Biochemist: The target is acyl carrier protein from Rhodobacterales, possibly a single domain of it, and the binder is a nanobody. Residues are numbered sequentially along each chain, not by an antibody scheme.
Target sequence: MSSIATITTSIAKVRSDLDPEWLEPDTRMRADLGLTSIDLLNVLALVTQSIGKKIMYEPLLLPEGKPRAELTIGELAAFVDDNLDAAEPDVVAM
Starting nanobody, our first reference: DVQLQESGGGLVQAGGSLRLSCAASGSLSVFYAWGWWRQAPGKEREFVARITDKGEIELADSVKGRFTISIDSAENTLALQMNRLKPEDTAVYYCFAFRRKMYWGQGTQVTVSS

The predicted pose of the binder on its target:
């Protein structure tokens, strides 16, 4: 399952009024869907659970230490993919 | 931008009925889905009912068997029939429509007295 598909499925689990098929990479989570901060945190938890890998979302949510005004599905997907493709904090972190 | 306006709210005794309507400034037929959310004082908003452009209906468990959602393309209105109302149904009811983004109504107060 692609990161886009994982994310859209997770959104629909938090928001039962939405169908994953209606959601696109340029869909804005706050402006288009009305997701609250709590909704977003729940979506991120579901994505992490579905992927089975711990992802540090702070760089995405607090760029340069400041809260983002908006997040698209595509931006979240790109961040997730980068964290799946990046060298694990592996042997060096150990 | 489409504007949505609810009507039909008010005060009703427990066990009674109300019918909410939602009118749009443009055609409702352009949307993928239409529905209702509600919010009681001090509570988080709660999904009530949704119908899709394919006719698929979803109702919250708390209203199944009591509420019916419908759309009338000839009158360009979305409706929520609410029967056997309970004090717990007291809330501001918001209609919504979705295509690429959510469009919300301004809300209508429903108050169910015991």
């Amino acid at each position: 399952m692609s990161s886009i598909a994982t994310i859209t499925t997770s959104i629909a689990k938090v928001r039962s009024d939405l169908d994953p098929e209606w959601l696109e990479p340029d869909t804005r989570m706050r402006a288009d869907l009305g997701l609250t901060s709590i909704d977003l945190l729940n979506v991120l938890a579901l994505v992490t659970q579905s992927i089975g890998k711990k992802i540090m979302y702070e760089p995405l949510l607090l760029p340069e230490g400041k809260p983002r005004a908006e997040l698209t599905i595509g931006e979240l997907a790109a961040f997730v993919d980068d964290n799946l493709d990046a060298a694990e904090p592996d042997v060096v972190a150990m | 931008d489409v504007q949505l306006q609810e009507s039909g709210g008010g005060l009703v005794q427990a066990g009674g009925s109300l019918r909410l309507s939602c009118a749009a400034s443009g055609s409702l037929s352009v949307f993928y889905a239409w529905g209702w959310w509600r919010q009681a004082p001090g509570k988080e908003r709660e999904f009530v009912a949704r119908i899709t452009d394919k006719g698929e209906i979803e109702l919250a468990d708390s209203v199944k068997g009591r509420f019916t959602i419908s759309i009338d393309s000839a009158e360009n209105t979305l409706a929520l029939q609410m029967n056997r109302l309970k004090p717990e149904d007291t809330a501001v009811y918001y209609c919504f429509a979705f295509r690429r983004k959510m469009y919300w109504g301004q809300g209508t107060q429903v108050t169910v007295s015991s």
Every structure and every outcome we discuss is computed; no experiment stands behind any of them. The first trial is K54R/F96N/K101N. What do the old residues touch?

Structural biologist: Lys54, in CDR2, only grazes the target's Glu21. In CDR3, Phe96 packs against the target's Asp17 and Lys101 lies against its Asp32. The triple substitution comes out behind the reference in the prediction, so the reference stays. The variant's pose is too uncertain to read new contacts from. Losing a positive charge beside Asp32 may contribute, but three changes made together can't be separated here.

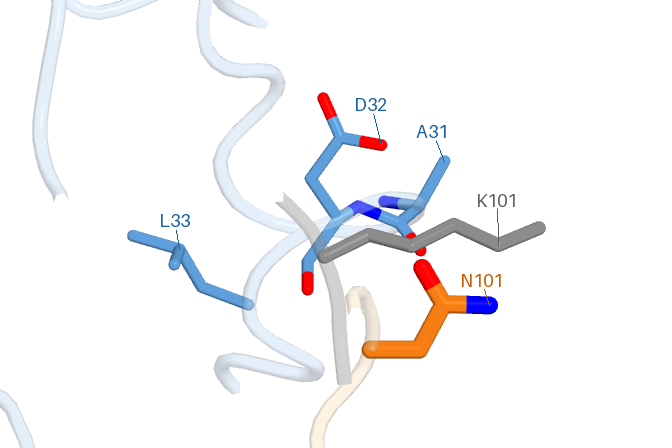
Close-up of K101N, with the old side chain in gray, the new one in orange and target residues Ala31, Asp32 and Leu33 in blue. Each close-up shows one of several predicted models, with close polar atoms joined by dashes; the discussion ignores those that don't recur across predictions.

Biochemist: Next, on the same reference, is Y32R/T52N/R100E. What is at stake at these positions?

Structural biologist: Tyr32 in CDR1 and Thr52 in CDR2 both pack on Trp22, a helix residue of the target. Arg100 in CDR3 forms salt bridges with the target's Glu24 and Asp26. The predicted effect is negative, and the reference is unchanged. Again there is no dependable pose. The likeliest problem is R100E, which would put a negative charge where the target already has two, though the trial doesn't isolate it.

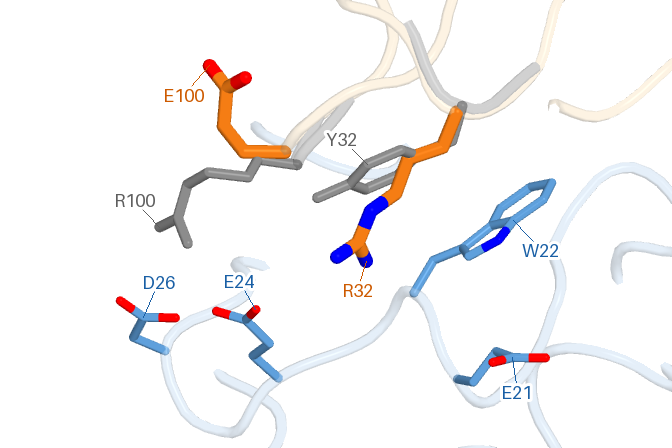
Close-up of Y32R and R100E, with target residues Glu21, Trp22, Glu24 and Asp26 drawn.

Biochemist: Now F98Y/R100Y, two changes within CDR3.

Structural biologist: Phe98 sits in a greasy patch of the target, against Leu18, Trp22 and Leu33, while Arg100 holds its salt bridges to Glu24 and Asp26. This pair is predicted to be deleterious, and the reference stands. The new side chains can't be placed with confidence. Tyrosine can't replace arginine's positive charge at position 100, which is one plausible reason. Whether the added hydroxyl at position 98 also hurts is left open.

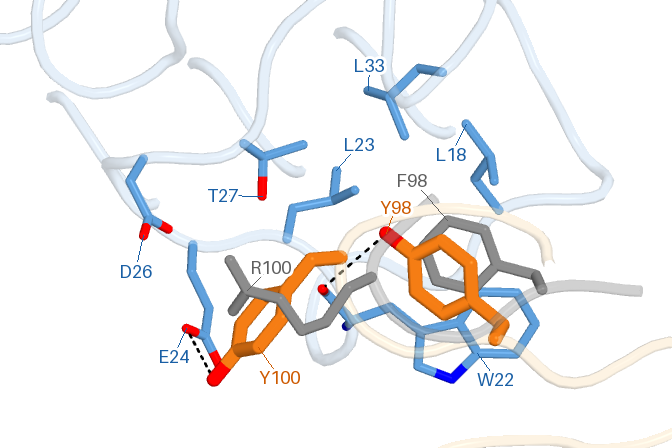
Close-up of F98Y and R100Y, with target residues Leu18, Trp22, Leu23, Glu24, Asp26, Thr27 and Leu33 drawn.

Biochemist: The next trial is R50I/T52F/M102W, which makes all three positions bulky and hydrophobic or keeps them so.

Structural biologist: In the reference, Arg50 in CDR2 packs on the target's Asp17, and Thr52 packs on Trp22. Met102 in CDR3 packs on Leu33, and its backbone hydrogen-bonds to the backbone of Asp32. The variant comes out behind in the prediction and is not carried forward. No reliable pose emerges. Crowding from the larger side chains at 52 and 102 is a reasonable guess, but no single substitution can be blamed.

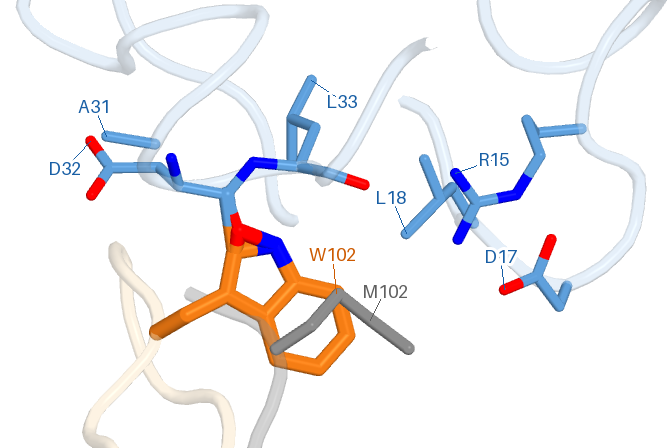
Close-up of M102W, with target residues Arg15, Asp17, Leu18, Ala31, Asp32 and Leu33 drawn.

Biochemist: K101N now appears alone, on the same reference. How does that compare with the first trial?

Structural biologist: It isolates one member of that triple. Lys101 lies against Asp32 on the target. By itself, the substitution is predicted to be deleterious, so the reference keeps its lysine. The pose is not trustworthy, so the evidence is the outcome rather than a visible new contact. Asparagine is shorter and uncharged, and so is probably a poorer partner for an aspartate. K101N is therefore enough to cause a loss, although K54R and F96N remain unjudged.

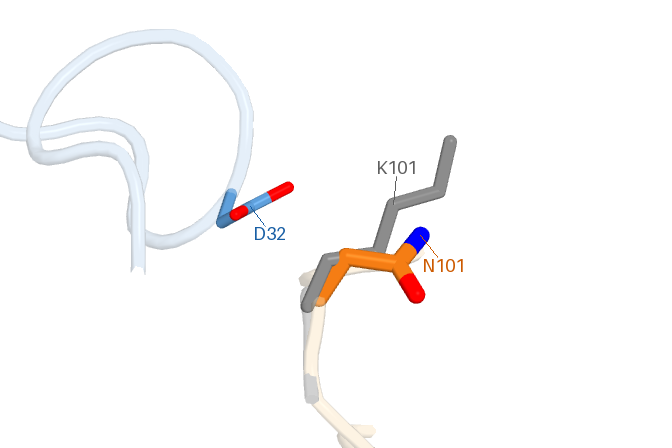
Close-up of K101N as a single substitution, with target residue Asp32 drawn.

Biochemist: R100Q also comes as a single substitution. Arg100 is the residue with the two salt bridges, correct?

Structural biologist: Yes, to the target's Glu24 and Asp26. With glutamine there, the predicted effect is negative, and the reference is kept. The variant has no well-defined pose. Glutamine stays polar but has no charge, so it can't form those salt bridges, and that probably explains the setback. It also makes the arginine changes in the two earlier combinations more suspect, without clearing their companions.

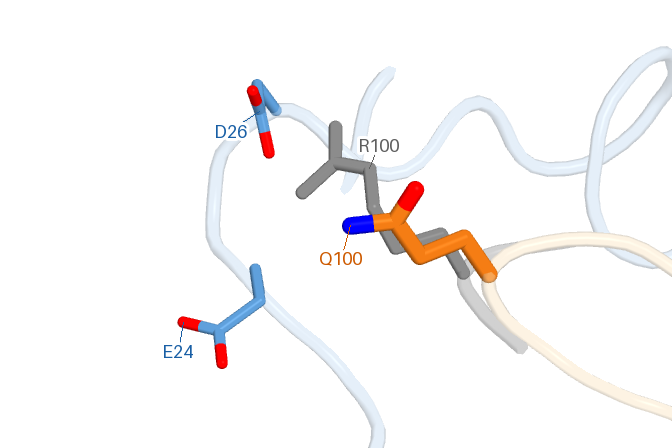
Close-up of R100Q, with target residues Glu24 and Asp26 drawn.

Biochemist: Next is W34K, in CDR1. What does Trp34 do?

Structural biologist: It has no steady contact with the target. The substitution comes out ahead in the prediction, so W34K is carried forward and becomes part of the reference. Lys34 has no steady target contact either, so the interface contacts don't explain the gain. It would be a mistake to invent a lysine contact to account for it.

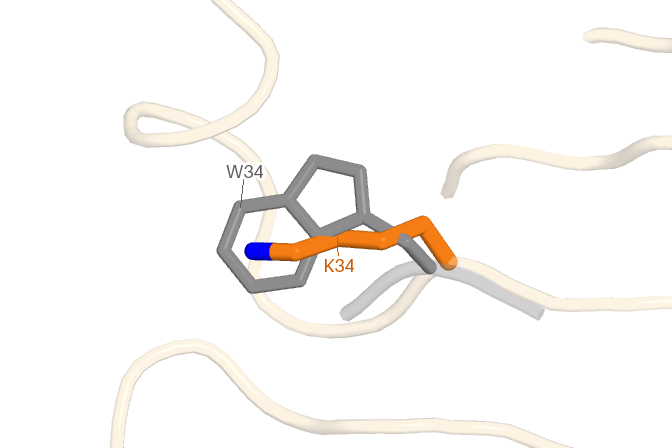
Close-up of W34K, with no target residue close enough to be drawn.

Biochemist: On the reference that now carries Lys34, the trial is Y32R/A33G. Both old residues are in CDR1.

Structural biologist: Both Tyr32 and Ala33 pack on the target's Trp22. The pair is predicted to be beneficial, and both substitutions join the reference. Arg32 still packs on Trp22, and its side chain also hydrogen-bonds to the backbone of Glu21. Gly33 hardly reaches Trp22. Elsewhere, the binder's Phe47 now packs on Ser16 and Lys54 forms a salt bridge with Glu21, while Arg100 loses its salt bridge with Glu24. Glu56 also comes near Asp19, a pairing of like charges. The new polar contacts around Glu21 may outweigh what is lost, but the two substitutions can't be credited separately.

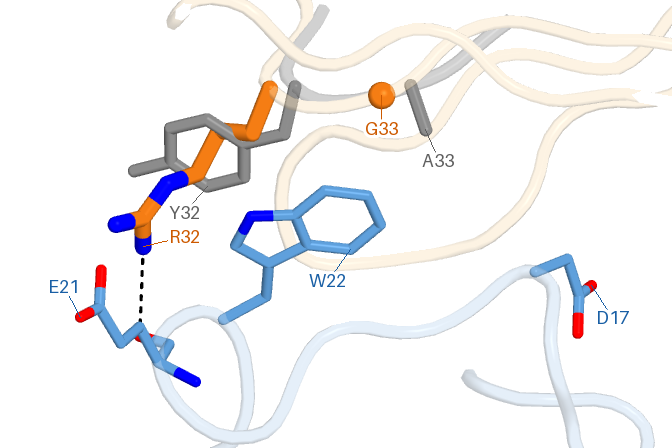
Close-up of Y32R and A33G, with target residues Asp17, Glu21 and Trp22 drawn.

Biochemist: Against that updated reference comes K54R/F96E/F98I.

Structural biologist: Lys54 now has its salt bridge with Glu21. Phe96 packs on Asp17, and Phe98 packs on Leu18, Trp22 and Leu33. The triple falls far behind in the prediction, so none of it is kept. There is no confident placement to inspect. F96E would bring a negative charge up to Asp17, which is a likely source of repulsion, but the loss belongs to the set as a whole.

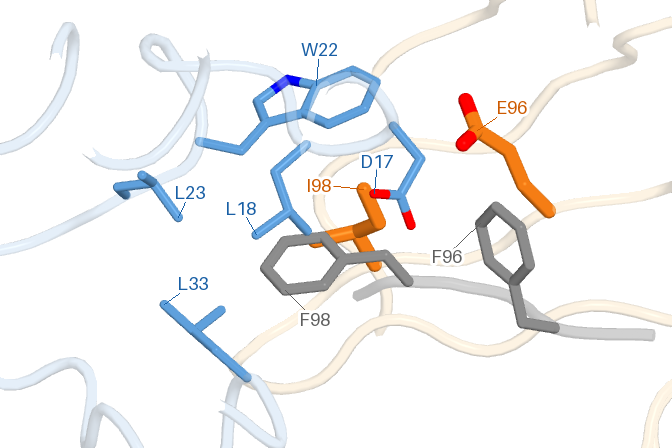
Close-up of F96E and F98I, with target residues Asp17, Leu18, Trp22, Leu23 and Leu33 drawn.

Biochemist: F96L tests position 96 alone, with a side chain that is still hydrophobic.

Structural biologist: The residue being replaced is the phenylalanine that packs on Asp17. The substitution is predicted to be strongly deleterious, and Phe96 stays in the reference. The leucine variant has no reliable pose. Since leucine is hydrophobic too, greasiness alone seems insufficient here; the flat aromatic ring is probably what matters.

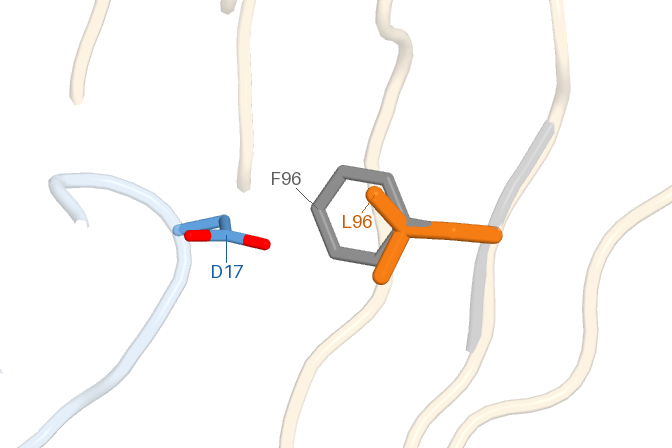
Close-up of F96L, with the variant laid onto the earlier design's pose and target residue Asp17 drawn.

Biochemist: Then M102N, also alone. Met102 has both a backbone and a side-chain role, doesn't it?

Structural biologist: It does: a backbone-to-backbone hydrogen bond with Asp32, and side-chain packing on Leu33. The predicted effect is strongly negative, and the reference is unchanged. This time the contacts can be read. Asn102 keeps the backbone hydrogen bond and gains hydrogen bonds to Arg15 and Asp17, but the packing on Leu33 is gone. Arg32 also loses its hydrogen bond to the backbone of Glu21. The likely lesson is that extra polar contacts don't make up for a hydrophobic side chain against Leu33.

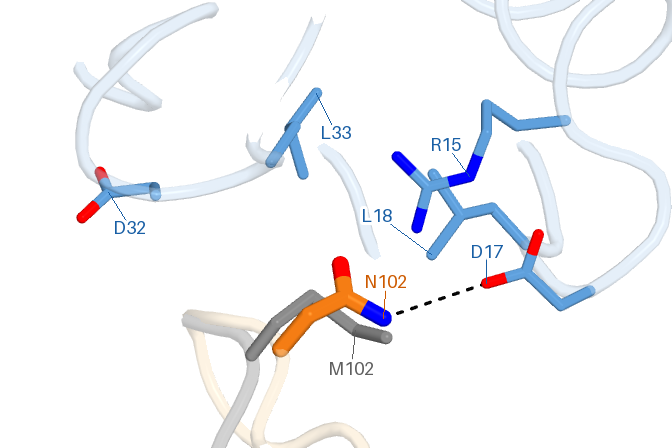
Close-up of M102N, with target residues Arg15, Asp17, Leu18, Asp32 and Leu33 drawn.

Biochemist: R50Q is next, in CDR2. How engaged is Arg50 in this reference?

Structural biologist: Only loosely. It skims Ser16, Asp17, Leu18, Asp19 and Trp22. The substitution is predicted to be neutral, so it is not adopted. The pose shifts, and Gln50 merely brushes Asp19 and Trp22. Arg32 gains a salt bridge with Glu24, Phe96 packs on Trp22, and Arg100 hydrogen-bonds to the backbone of Asp26. In exchange, Trp37 loses its hydrogen bond to Asp17, and Phe47 loses its packing on Ser16 and Asp17. Gains and losses may roughly cancel.

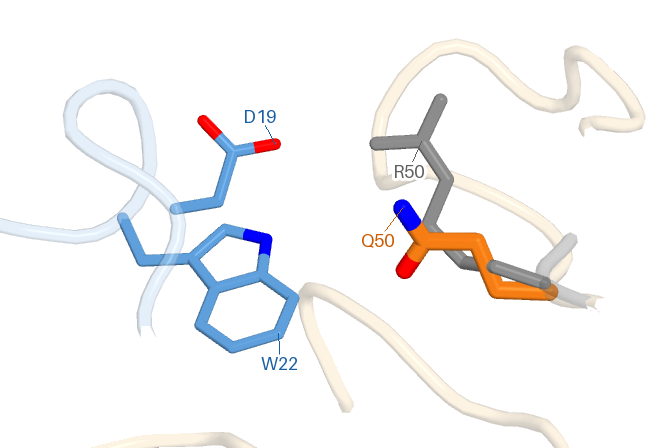
Close-up of R50Q, with the old binder laid onto the new pose and target residues Asp19 and Trp22 drawn.

Biochemist: The following trial is R32I/R100L/M102L, with three hydrophobic replacements.

Structural biologist: Arg32 packs on Trp22 and hydrogen-bonds to the backbone of Glu21. Arg100 now makes only slight contact with Asp32, and Met102 has its Asp32 backbone bond and Leu33 packing. The triple lands far behind the reference in the prediction and is dropped. Its pose is unresolved. Removing two positive charges near an acidic surface is a plausible cause, while the part played by M102L can't be judged.

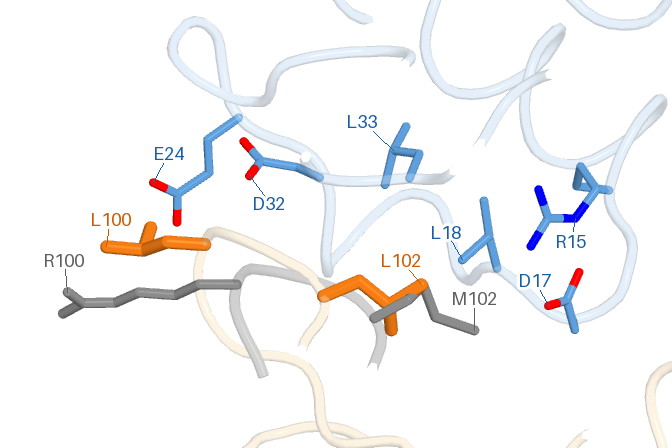
Close-up of R100L and M102L, with target residues Arg15, Asp17, Leu18, Glu24, Asp32 and Leu33 drawn.

Biochemist: What about R32H/T52D? Both old residues pack on Trp22, and Arg32 also has its Glu21 hydrogen bond.

Structural biologist: The pair is predicted to be deleterious, so the reference keeps Arg32 and Thr52. His32 still packs on Trp22 but lacks the hydrogen bond to Glu21. Asp52 sits close to the target's Asp19, Arg50 now packs on Trp22, and Glu56 is no longer near Asp19. Placing one aspartate beside another is probably unfavorable, though R32H could share the blame.

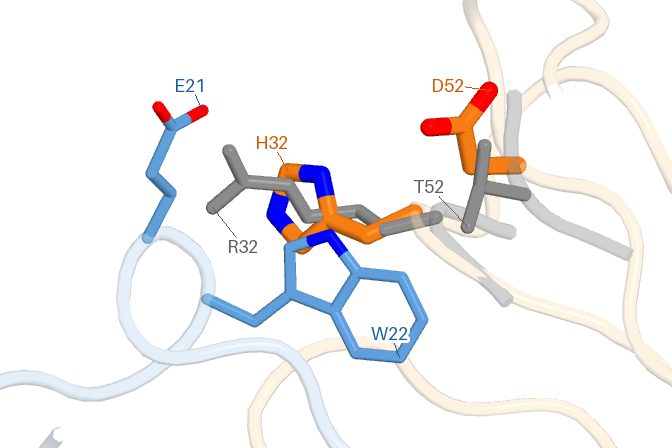
Close-up of R32H and T52D, with target residues Glu21 and Trp22 drawn.

Biochemist: Now R50L/T52V, on that same reference. Arg50 has its loose contacts, and Thr52 packs on Trp22.

Structural biologist: The prediction puts this pair far behind, and neither change is kept. Yet Leu50 and Val52 both pack on Trp22, and Glu56 is no longer close to Asp19, so the contacts don't explain the size of the drop. Loss of the arginine's charge is not a convincing answer by itself, because R50Q loses it too and is neutral.

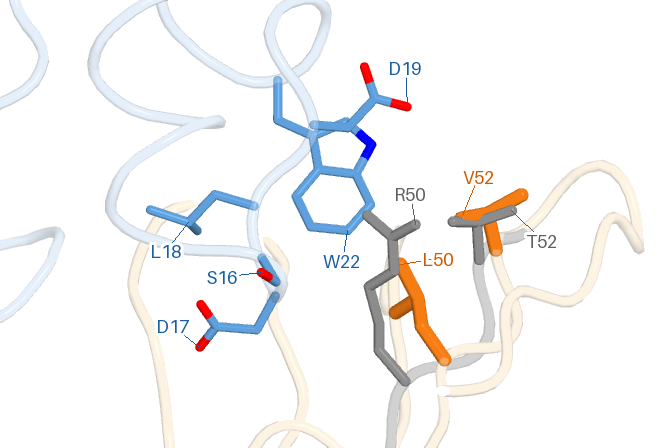
Close-up of R50L and T52V, with target residues Ser16, Asp17, Leu18, Asp19 and Trp22 drawn.

Biochemist: Next comes F31Y/R32H/R100K. Phe31 is in CDR1; does it touch anything?

Structural biologist: Nothing steadily. Arg32 has its Trp22 packing and its hydrogen bond to the backbone of Glu21, and Arg100 just reaches Asp32. The trio comes out ahead in the prediction, and all three substitutions enter the reference. Tyr31 still has no steady contact. His32 packs on Trp22 without the Glu21 hydrogen bond, and Lys100 lies at the edge of Thr27 and Asp32. Lysine preserves the positive charge at position 100, which may be why that change is tolerated, but the gain can't be assigned to any one of the three.

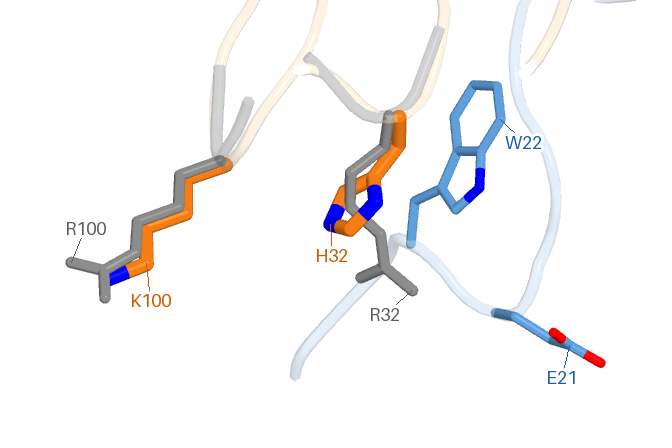
Close-up of R32H and R100K, with target residues Glu21 and Trp22 drawn.

Biochemist: Which design stands as the overall best, and how does it differ from the start?

Structural biologist: It is this latest reference, predicted to be far better than the starting design. It carries F31Y, Y32H, A33G, W34K and R100K, and its modelled interface is confident.
Final sequence: DVQLQESGGGLVQAGGSLRLSCAASGSLSVYHGKGWWRQAPGKEREFVARITDKGEIELADSVKGRFTISIDSAENTLALQMNRLKPEDTAVYYCFAFRKKMYWGQGTQVTVSS

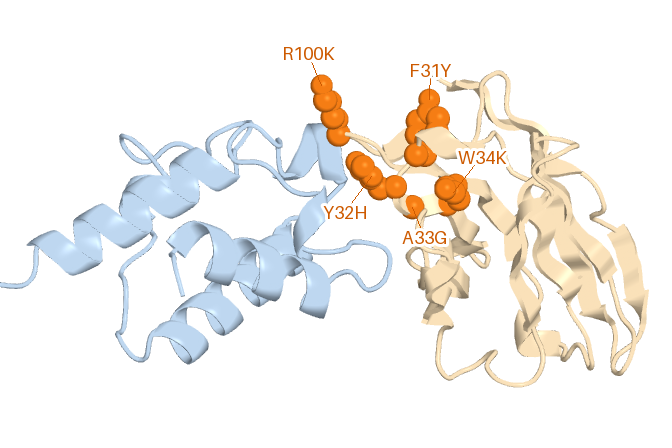
The whole final complex, with the target in pale blue, the binder in pale orange and the side chains that differ from the start as orange spheres.

Biochemist: So what does this target want from a binder?

Structural biologist: The predictions favor a hydrophobic and aromatic core framed by positive charge. Phe98 fills the patch formed by Leu18, Trp22 and Leu33; both trials that change it lose, though always in company. Phe96, against Asp17, should stay aromatic, since leucine alone costs a great deal. Met102 should stay hydrophobic to cover Leu33: asparagine alone fails badly, while tryptophan and leucine are tested only in losing combinations.

Around that core, the target's acidic residues favor lysine at 101, beside Asp32, and a positive charge at 100, where glutamine alone loses and lysine appears in a winning set. Lys54 pairs with Glu21, but its swap to arginine is never isolated. At 32, a side chain that packs on Trp22 suits, with histidine in the best design. Thr52 packs there too, and every trial that replaces it loses, always alongside other changes. Position 50 tolerates glutamine, whereas its hydrophobic replacements appear only in losing combinations.

The main thing to avoid is new negative charge facing Asp17, Asp19, Glu24 or Asp26: every trial that adds it loses, though never as a lone change. Trp37 and Phe47 also contact the Asp17 region, but no trial alters them, so keeping them is a precaution. The CDR1 gains at 31, 33 and 34 are worth keeping as a set, even though their contacts give little explanation.